The target is a bacterial carrier domain-containing protein: MSTNDIREAILRALRRIAPEADPASIDPARPLREQVDLDSVDFLNFLIGVHQELGVEVPEEDYPQVATLAGCVAYVEARMPAAG

The starting antibody Fv, with VH and VL each numbered sequentially: VH: QVQLVQSGAEVKKPGASVKVSCKAFGYTSTFYLIHWVRQAPGQGLEWVGWIYFLAPIKKYAQKFQGRVTMTRDTSISTAYMELSRLRSDDTAVYYCARQVSLGGVRSYSWGQGTMVTVSS VL: DIQMTQSPSSVSASVGDRVTIACQASQYIDSGLNWYQQRPGKAPQLLIYKASRLQSGVPSRFSGSGSGTDFTLTINSLQPEDFATYYCQQFKGLDYTFGGGTKLEIK

In silico complex, binder last:
Amino acid sequence: MSTNDIREAILRALRRIAPEADPASIDPARPLREQVDLDSVDFLNFLIGVHQELGVEVPEEDYPQVATLAGCVAYVEARMPAAG
Amino acid sequence: QVQLVQSGAEVKKPGASVKVSCKAFGYTSTFYLIHWVRQAPGQGLEWVGWIYFLAPIKKYAQKFQGRVTMTRDTSISTAYMELSRLRSDDTAVYYCARQVSLGGVRSYSWGQGTMVTVSS
Amino acid sequence: DIQMTQSPSSVSASVGDRVTIACQASQYIDSGLNWYQQRPGKAPQLLIYKASRLQSGVPSRFSGSGSGTDFTLTINSLQPEDFATYYCQQFKGLDYTFGGGTKLEIK
């Protein structure tokens, strides 16, 4: 998958939780929870959605690494399963 | 709407274990937590932990670490809480609660509660 | 662990009164707070989530306010069915903690 494909999958998972989110308005370097109204359960559900889309699980200890869109993309790229 | 039905009341001796079930009826989604919350007679609510129903993720309150086990059987839409090495201060009503936060929708459903009495 | 301190522990009020219940967190929880109503012999029911958002089906006389560490549940024009115990609950992390409860009794 390309970096763009990964970003689009992450944004799909985000919009499933927060359908009002505008992907074009998200600053990839700022924390997602500062730009979108997500509580801790919303954020958990978002990361479960990322796992369903991309096969990458994010344990709670790694949540600081995935606080931003850019962080999510980098995290997934580093851990993406090999194409089947 | 989702309805949660819990197993019946239990009477146990100190040192025993109890396993309470919580079966969900109605629409099920992929993104929900089952919380377990207890309430001793005349006391407030105490969070025991949660289990994510369709993923192998759970979290227990520190007080219950080592004594509680939460499991689920997705084929029958049922969550379980097992508490071991029971003592008299574990006497309480145990509630399950389903929490959904998806697509901007917030939904909480509670079971009817299960009375667990621990007496010698 | 985040401790939740709820006050008062009980309050007596009359139908039609305005009642305010406070909840204080031991550390910053943003808006990660729910309010629950529990009638005698019943399971709790969610009233307010994310500090100020009214759950579907909850009357508009209930409102929540606050962020950070200090939160308030307000009931305007108290009704007979509102006599119950009220709990706040934090969920800033994935560790959940309830306040001690506030019992609202008819005067």

All structures and binding effects described here are computed predictions, and none has been measured.

The first variant carries VH Y52F, at a CDR-H2 tyrosine that rests against target I48. It ranks lower than the starting design, which remains the parent sequence. The complex cannot be placed with confidence, so there are no new contacts to inspect. Since phenylalanine keeps the ring and lacks only the hydroxyl, that polar group probably matters here.

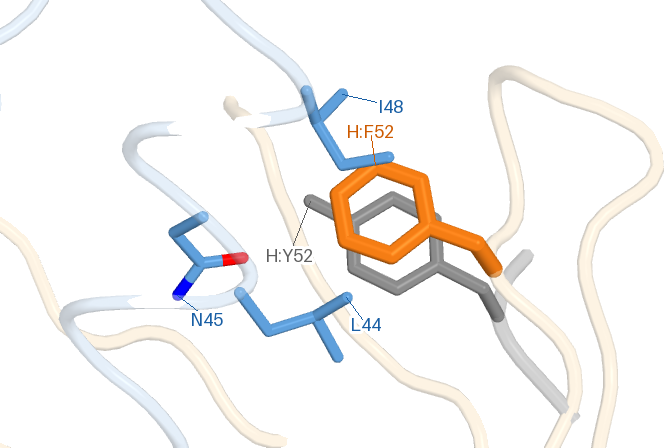
VH Y52F near target L44, N45 and I48, with the old side chain gray, the new one orange and target residues blue. Each close-up shows one of several predicted models, with close polar atoms joined by dashes; some don't hold up in repeat predictions, and the text doesn't count them.

In CDR-L2, VL K50N replaces a lysine that lies against target D39 and forms a salt bridge with target D42. The ranking is essentially unchanged, and the lysine is kept. The asparagine hydrogen-bonds to D39, while backbone hydrogen bonds from VH G103 to target R16 and from VL F91 to target S40 disappear. A neutral donor appears able to stand in for the positive charge at this acidic patch, though without any net gain.

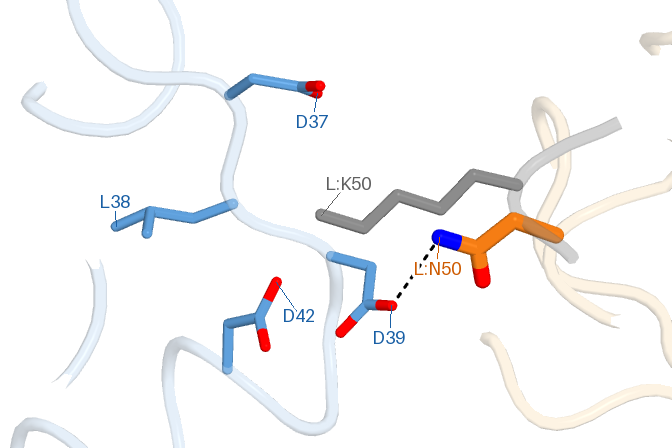
VL K50N beside target D37, L38, D39 and D42.

VH F31T changes a CDR-H1 phenylalanine that sits on the target helix at G49 and Q52. This variant is inferior by the score and yields no reliable binding geometry. A glycine leaves a shallow spot on a helix that a flat ring can cover, and the short, branched threonine is probably unable to do the same.

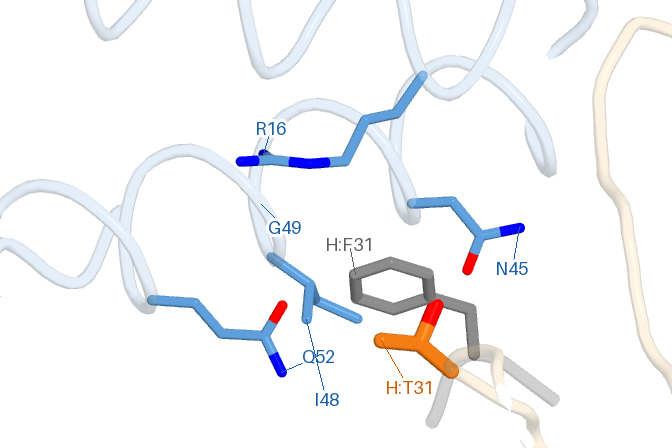
VH F31T with target R16, N45, I48, G49 and Q52.

Next is VH Q99M, where the CDR-H3 glutamine only grazes target V41. The result is expected to be a weaker binder, and its position on the target is uncertain. Methionine might seem a natural partner for valine, and the slight original contact does not explain the loss. The amide may help to organize the loop itself.

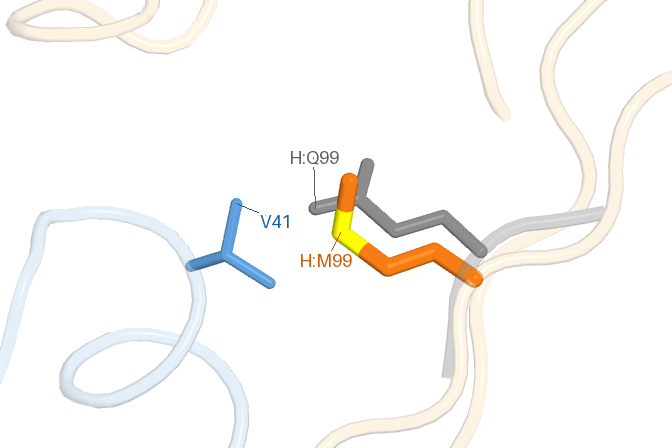
VH Q99M next to target V41.

VH K59R exchanges one basic residue for another in CDR-H2, where the lysine forms a salt bridge with target E60. The modelled interface deteriorates, leaving no trustworthy pose. Because the charge is preserved, the likely difficulty is shape: the broad guanidinium group may not fit where the lysine's compact amine does.

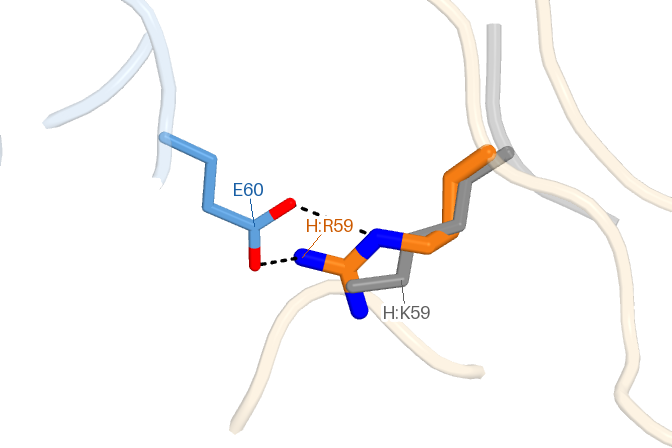
VH K59R opposite target E60.

Back in CDR-H3, VH L102S alters a leucine in marginal contact with target R16. The serine variant ranks lower, and its contacts cannot be assigned with any certainty. The leucine may support the loop or shield the edge of the interface, but so light a touch offers little evidence for either idea.

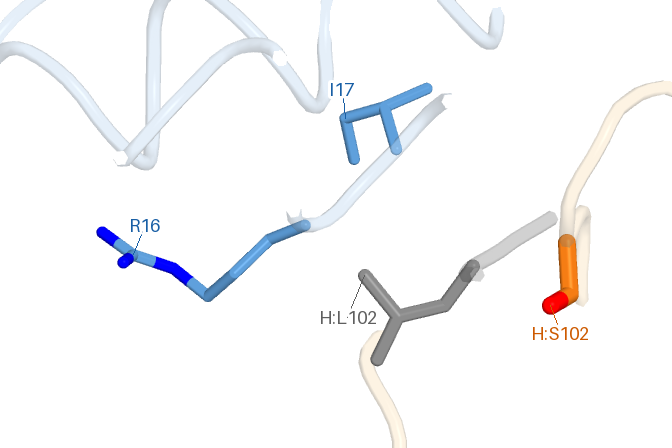
VH L102S near target R16 and I17.

VL F91Y adds a hydroxyl to a CDR-L3 phenylalanine that leans on target D39 and hydrogen-bonds through its backbone to target S40. The modelled interface improves, and this variant becomes the parent sequence. The tyrosine still lies against D39, now hydrogen-bonds to it, and also packs against target V41, although the S40 bond is no longer seen. Tyrosine plausibly suits a spot where a carboxylate sits close to a hydrophobic side chain, since it offers a donor to one and a ring to the other.

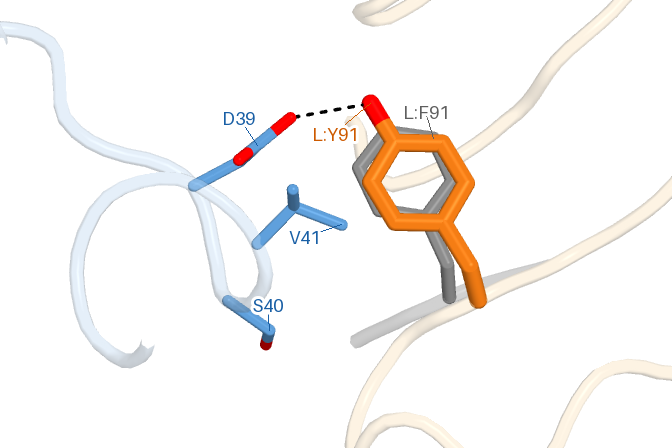
VL F91Y with target D39, S40 and V41.

Two substitutions come together in VH F31L and VL G93K. In the current parent sequence, the phenylalanine contacts target R16, I48, G49 and Q52, while the CDR-L3 glycine just brushes target S40 and E60. The pair is inferior by the score and is dropped. The leucine retains only Q52, and the lysine finds no stable partner. Elsewhere, VL K92 comes close to the like-charged target R33, VL L94 trades target V41 for Y63, and VH L102 loses its packing against R16. Reduced coverage of the helix and charge repulsion could both contribute, and this variant cannot separate them.

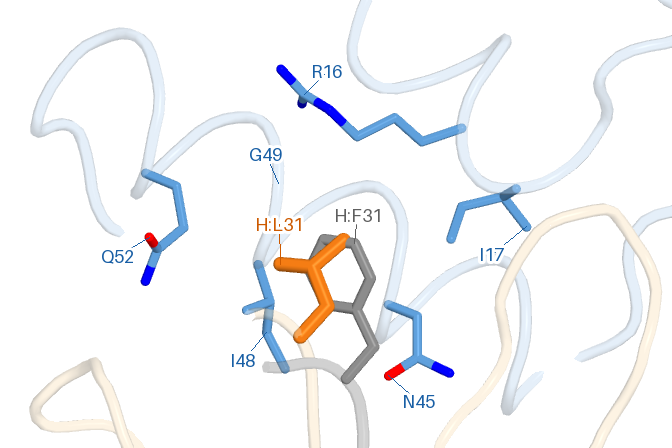
VH F31L among target R16, I17, N45, I48, G49 and Q52.

VH R106Y replaces the CDR-H3 arginine that forms salt bridges with target D39 and D42 and rests against V41. The variant scores about level with the parent sequence, so the arginine stays. The tyrosine keeps the V41 contact and hydrogen-bonds to D39, while VH S101 gains a hydrogen bond to target N45 and VH L102 no longer packs against target R16. As at VL position 50, hydrogen bonding seems able to make up for lost ion pairing.

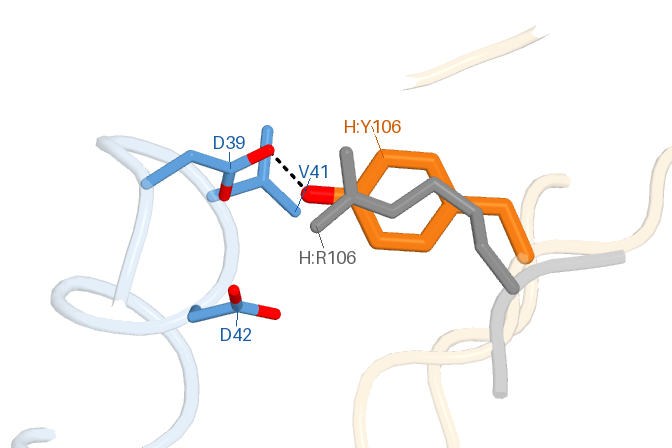
VH R106Y facing target D39, V41 and D42.

VL G93D puts an aspartate in place of the glycine that lightly touches target S40 and E60. This variant is expected to be a stronger binder and is carried forward. The new residue makes a backbone hydrogen bond to S40, as the glycine did in the starting design. With no side-chain contact to account for the gain, a reasonable inference is that the less flexible residue steadies CDR-L3, though its charge may also play a part.

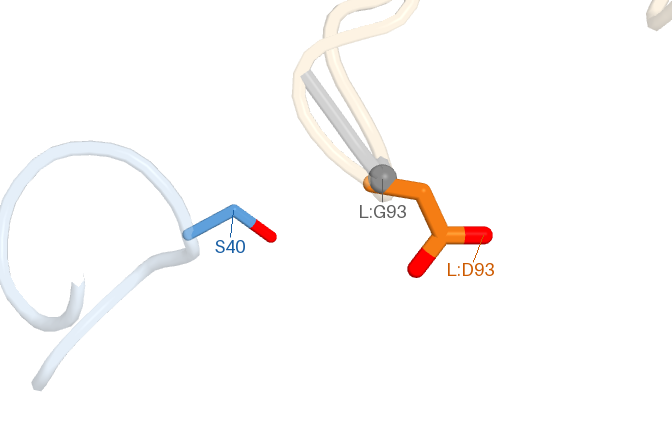
VL G93D beside target S40.

In CDR-L1, VL G32D adds a side chain where the glycine has no persistent contact with the target. The variant ranks higher and becomes the parent sequence. The aspartate forms a salt bridge with target R33, hydrogen-bonds to both the backbone and the side chain of target S40, and lies against target D39. VL D30 now pairs with R33 as well, and VH Q99 settles against target V41. This polar network apparently outweighs the cost of placing a carboxylate close to that of D39.

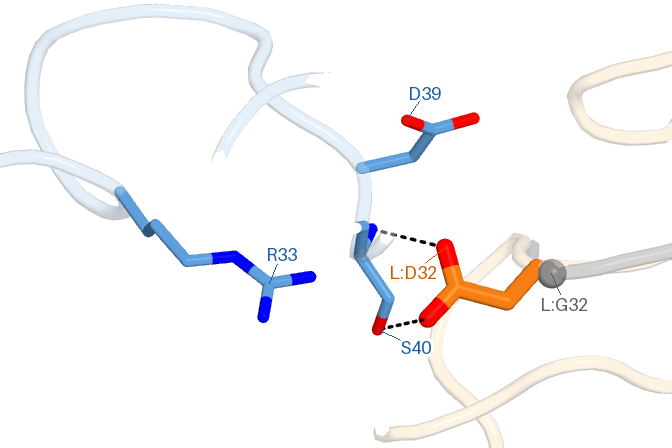
VL G32D with target R33, D39 and S40.

VH Q99F brings an aromatic ring to the position where glutamine now packs against target V41. The modelled interface deteriorates. The phenylalanine touches the same valine and adds nothing new, while VH F31 loses contact with target N45. Taken with the methionine result, this suggests that the site favors glutamine's polarity or shape over a more hydrophobic side chain.

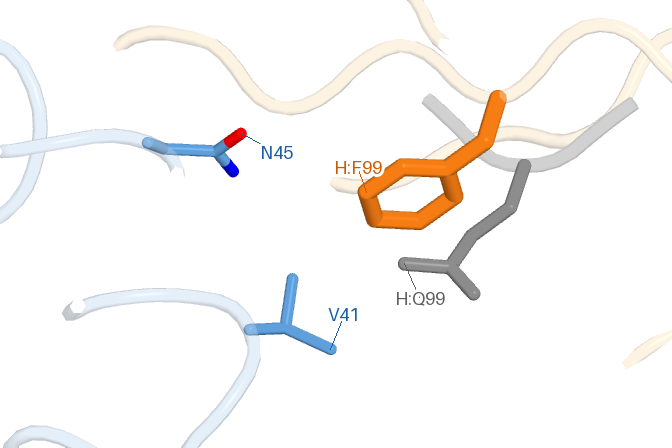
VH Q99F near target V41 and N45.

VL D32A trims to a methyl group the aspartate that engages target R33, D39 and S40. A weaker binder is predicted. The alanine makes no lasting contact, and the salt bridge from VL D30 to R33 also goes. VH Q99 comes away from target V41, and VH F31 exchanges target N45 for R16. Since neither alanine nor glycine matches aspartate here, the benefit most likely comes from the carboxylate itself.

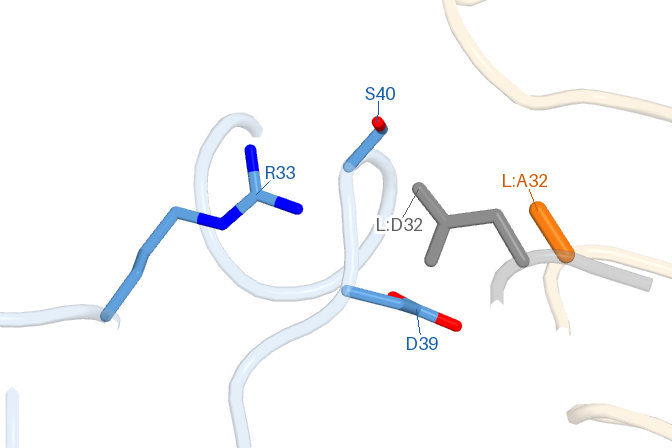
VL D32A alongside target R33, D39 and S40.

The next variant combines VL D30I with VL D32G. Both aspartates form salt bridges with target R33, and VL D32 also contacts target D39 and S40. The combination ranks lower, so both aspartates are retained. Neither replacement holds on to the target, and the backbone hydrogen bond to S40 shifts from VL D93 to VL K92. The earlier comparison of glycine and aspartate at VL position 32 could explain the decline alone, which leaves the effect of the isoleucine unresolved.

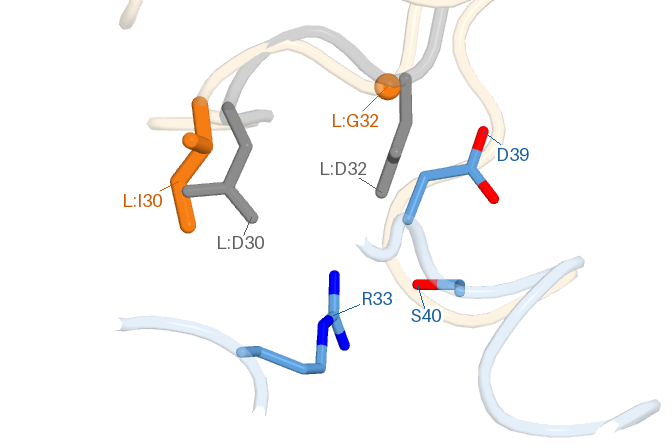
VL D30I and VL D32G with target R33, D39 and S40.

VH G103E is paired with VL D95W. The CDR-H3 glycine shares a main-chain hydrogen bond with target R16, whereas the CDR-L3 aspartate has no consistent target contact. This variant is superior by the score, and both substitutions enter the parent sequence. The glutamate only skims target R16 and P19, without the main-chain bond, and the tryptophan does not steadily engage the target. The contacts therefore do not explain the gain. An effect on loop conformation or on packing between VH and VL is conceivable, but neither substitution can be credited individually.

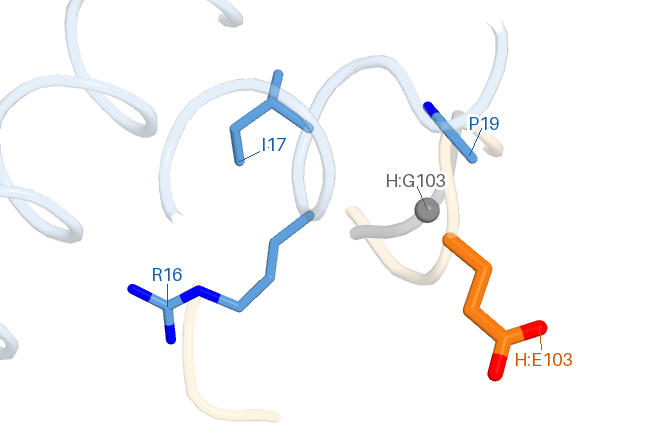
VH G103E near target R16, I17 and P19.

VL R53H changes the CDR-L2 arginine that forms a salt bridge with target D37. Predicted binding is about the same, and the parent sequence keeps its arginine. The shorter, mostly neutral histidine hardly reaches D37. That salt bridge probably contributes little, as is common for ion pairs exposed to water.

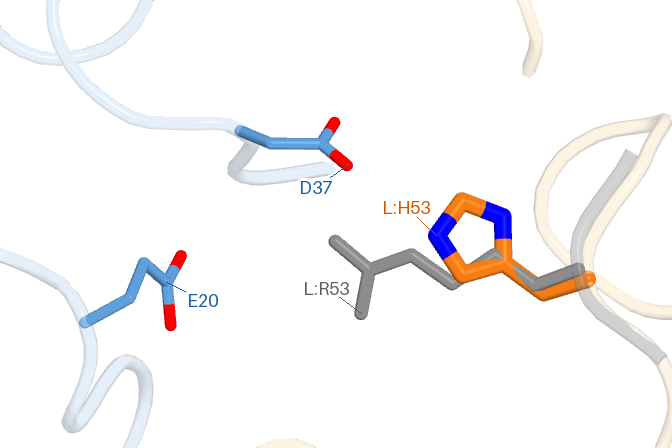
VL R53H with target E20 and D37.

VL Y91W and VL D93N alter CDR-L3 together. The tyrosine hydrogen-bonds to target D39 and packs against D39 and V41, and the aspartate's backbone bonds to target S40. The variant ranks far lower, with no dependable model of the complex. Tryptophan lacks the hydroxyl and may be too bulky for the site, while asparagine removes a negative charge. Either change, or both, could be responsible.

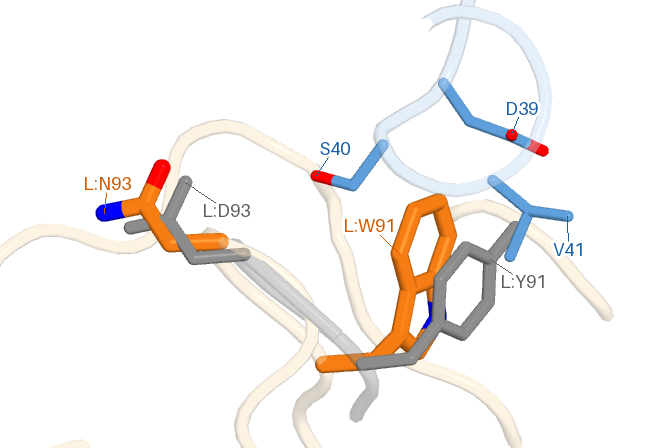
VL Y91W and VL D93N beside target D39, S40 and V41.

The best design carries VH G103E together with VL G32D, F91Y, G93D and D95W. It ranks far higher than the start, and its interface is predicted with confidence.

Its sequence is: VH: QVQLVQSGAEVKKPGASVKVSCKAFGYTSTFYLIHWVRQAPGQGLEWVGWIYFLAPIKKYAQKFQGRVTMTRDTSISTAYMELSRLRSDDTAVYYCARQVSLEGVRSYSWGQGTMVTVSS VL: DIQMTQSPSSVSASVGDRVTIACQASQYIDSDLNWYQQRPGKAPQLLIYKASRLQSGVPSRFSGSGSGTDFTLTINSLQPEDFATYYCQQYKDLWYTFGGGTKLEIK

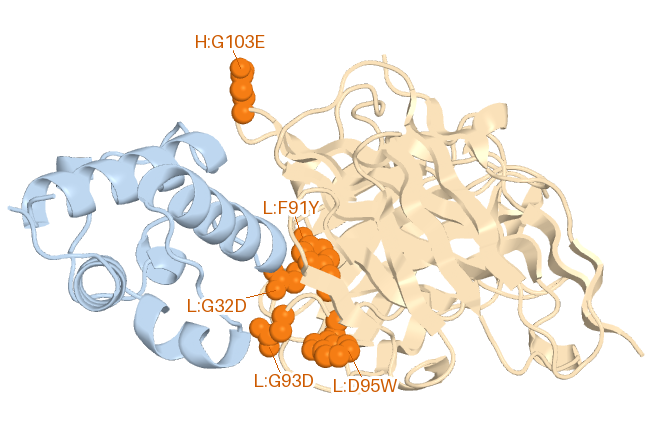
The whole final complex, with the target pale blue, the binder pale orange and the side chains that differ from the start as orange spheres.

The predictions favor a binder that meets the target's stretch from R33 to D42 with well-placed polar groups. The clearest preferences are an aspartate at VL 32, reaching target R33 and S40, and a tyrosine at VL 91, serving both target D39 and V41. Aspartate is also preferred to glycine at VL 93, where the contact runs through the backbone. VL K50, VL R53 and VH R106 complement the acidic target residues D37, D39 and D42, but each tolerates the one largely neutral, polar replacement tried, so none of these charges appears essential alone.

Along the target helix, the models favor aromatic side chains: phenylalanine at VH 31 over N45, I48 and G49, and tyrosine at VH 52, which in the final complex packs against L44 and I48 and hydrogen-bonds to N45. VH W50 and VL L94 also cover target L44, although neither is varied. Lysine is preferred at VH 59 opposite target E60, glutamine at VH 99 beside target V41, and leucine at VH 102, while VH E103 and VL W95 are supported only as a pair. The predictions argue against shrinking VH F31, removing the hydroxyl from VH Y52 or VL Y91, making VH 99 hydrophobic, losing the carboxylate at VL 32, or combining tryptophan at VL 91 with asparagine at VL 93.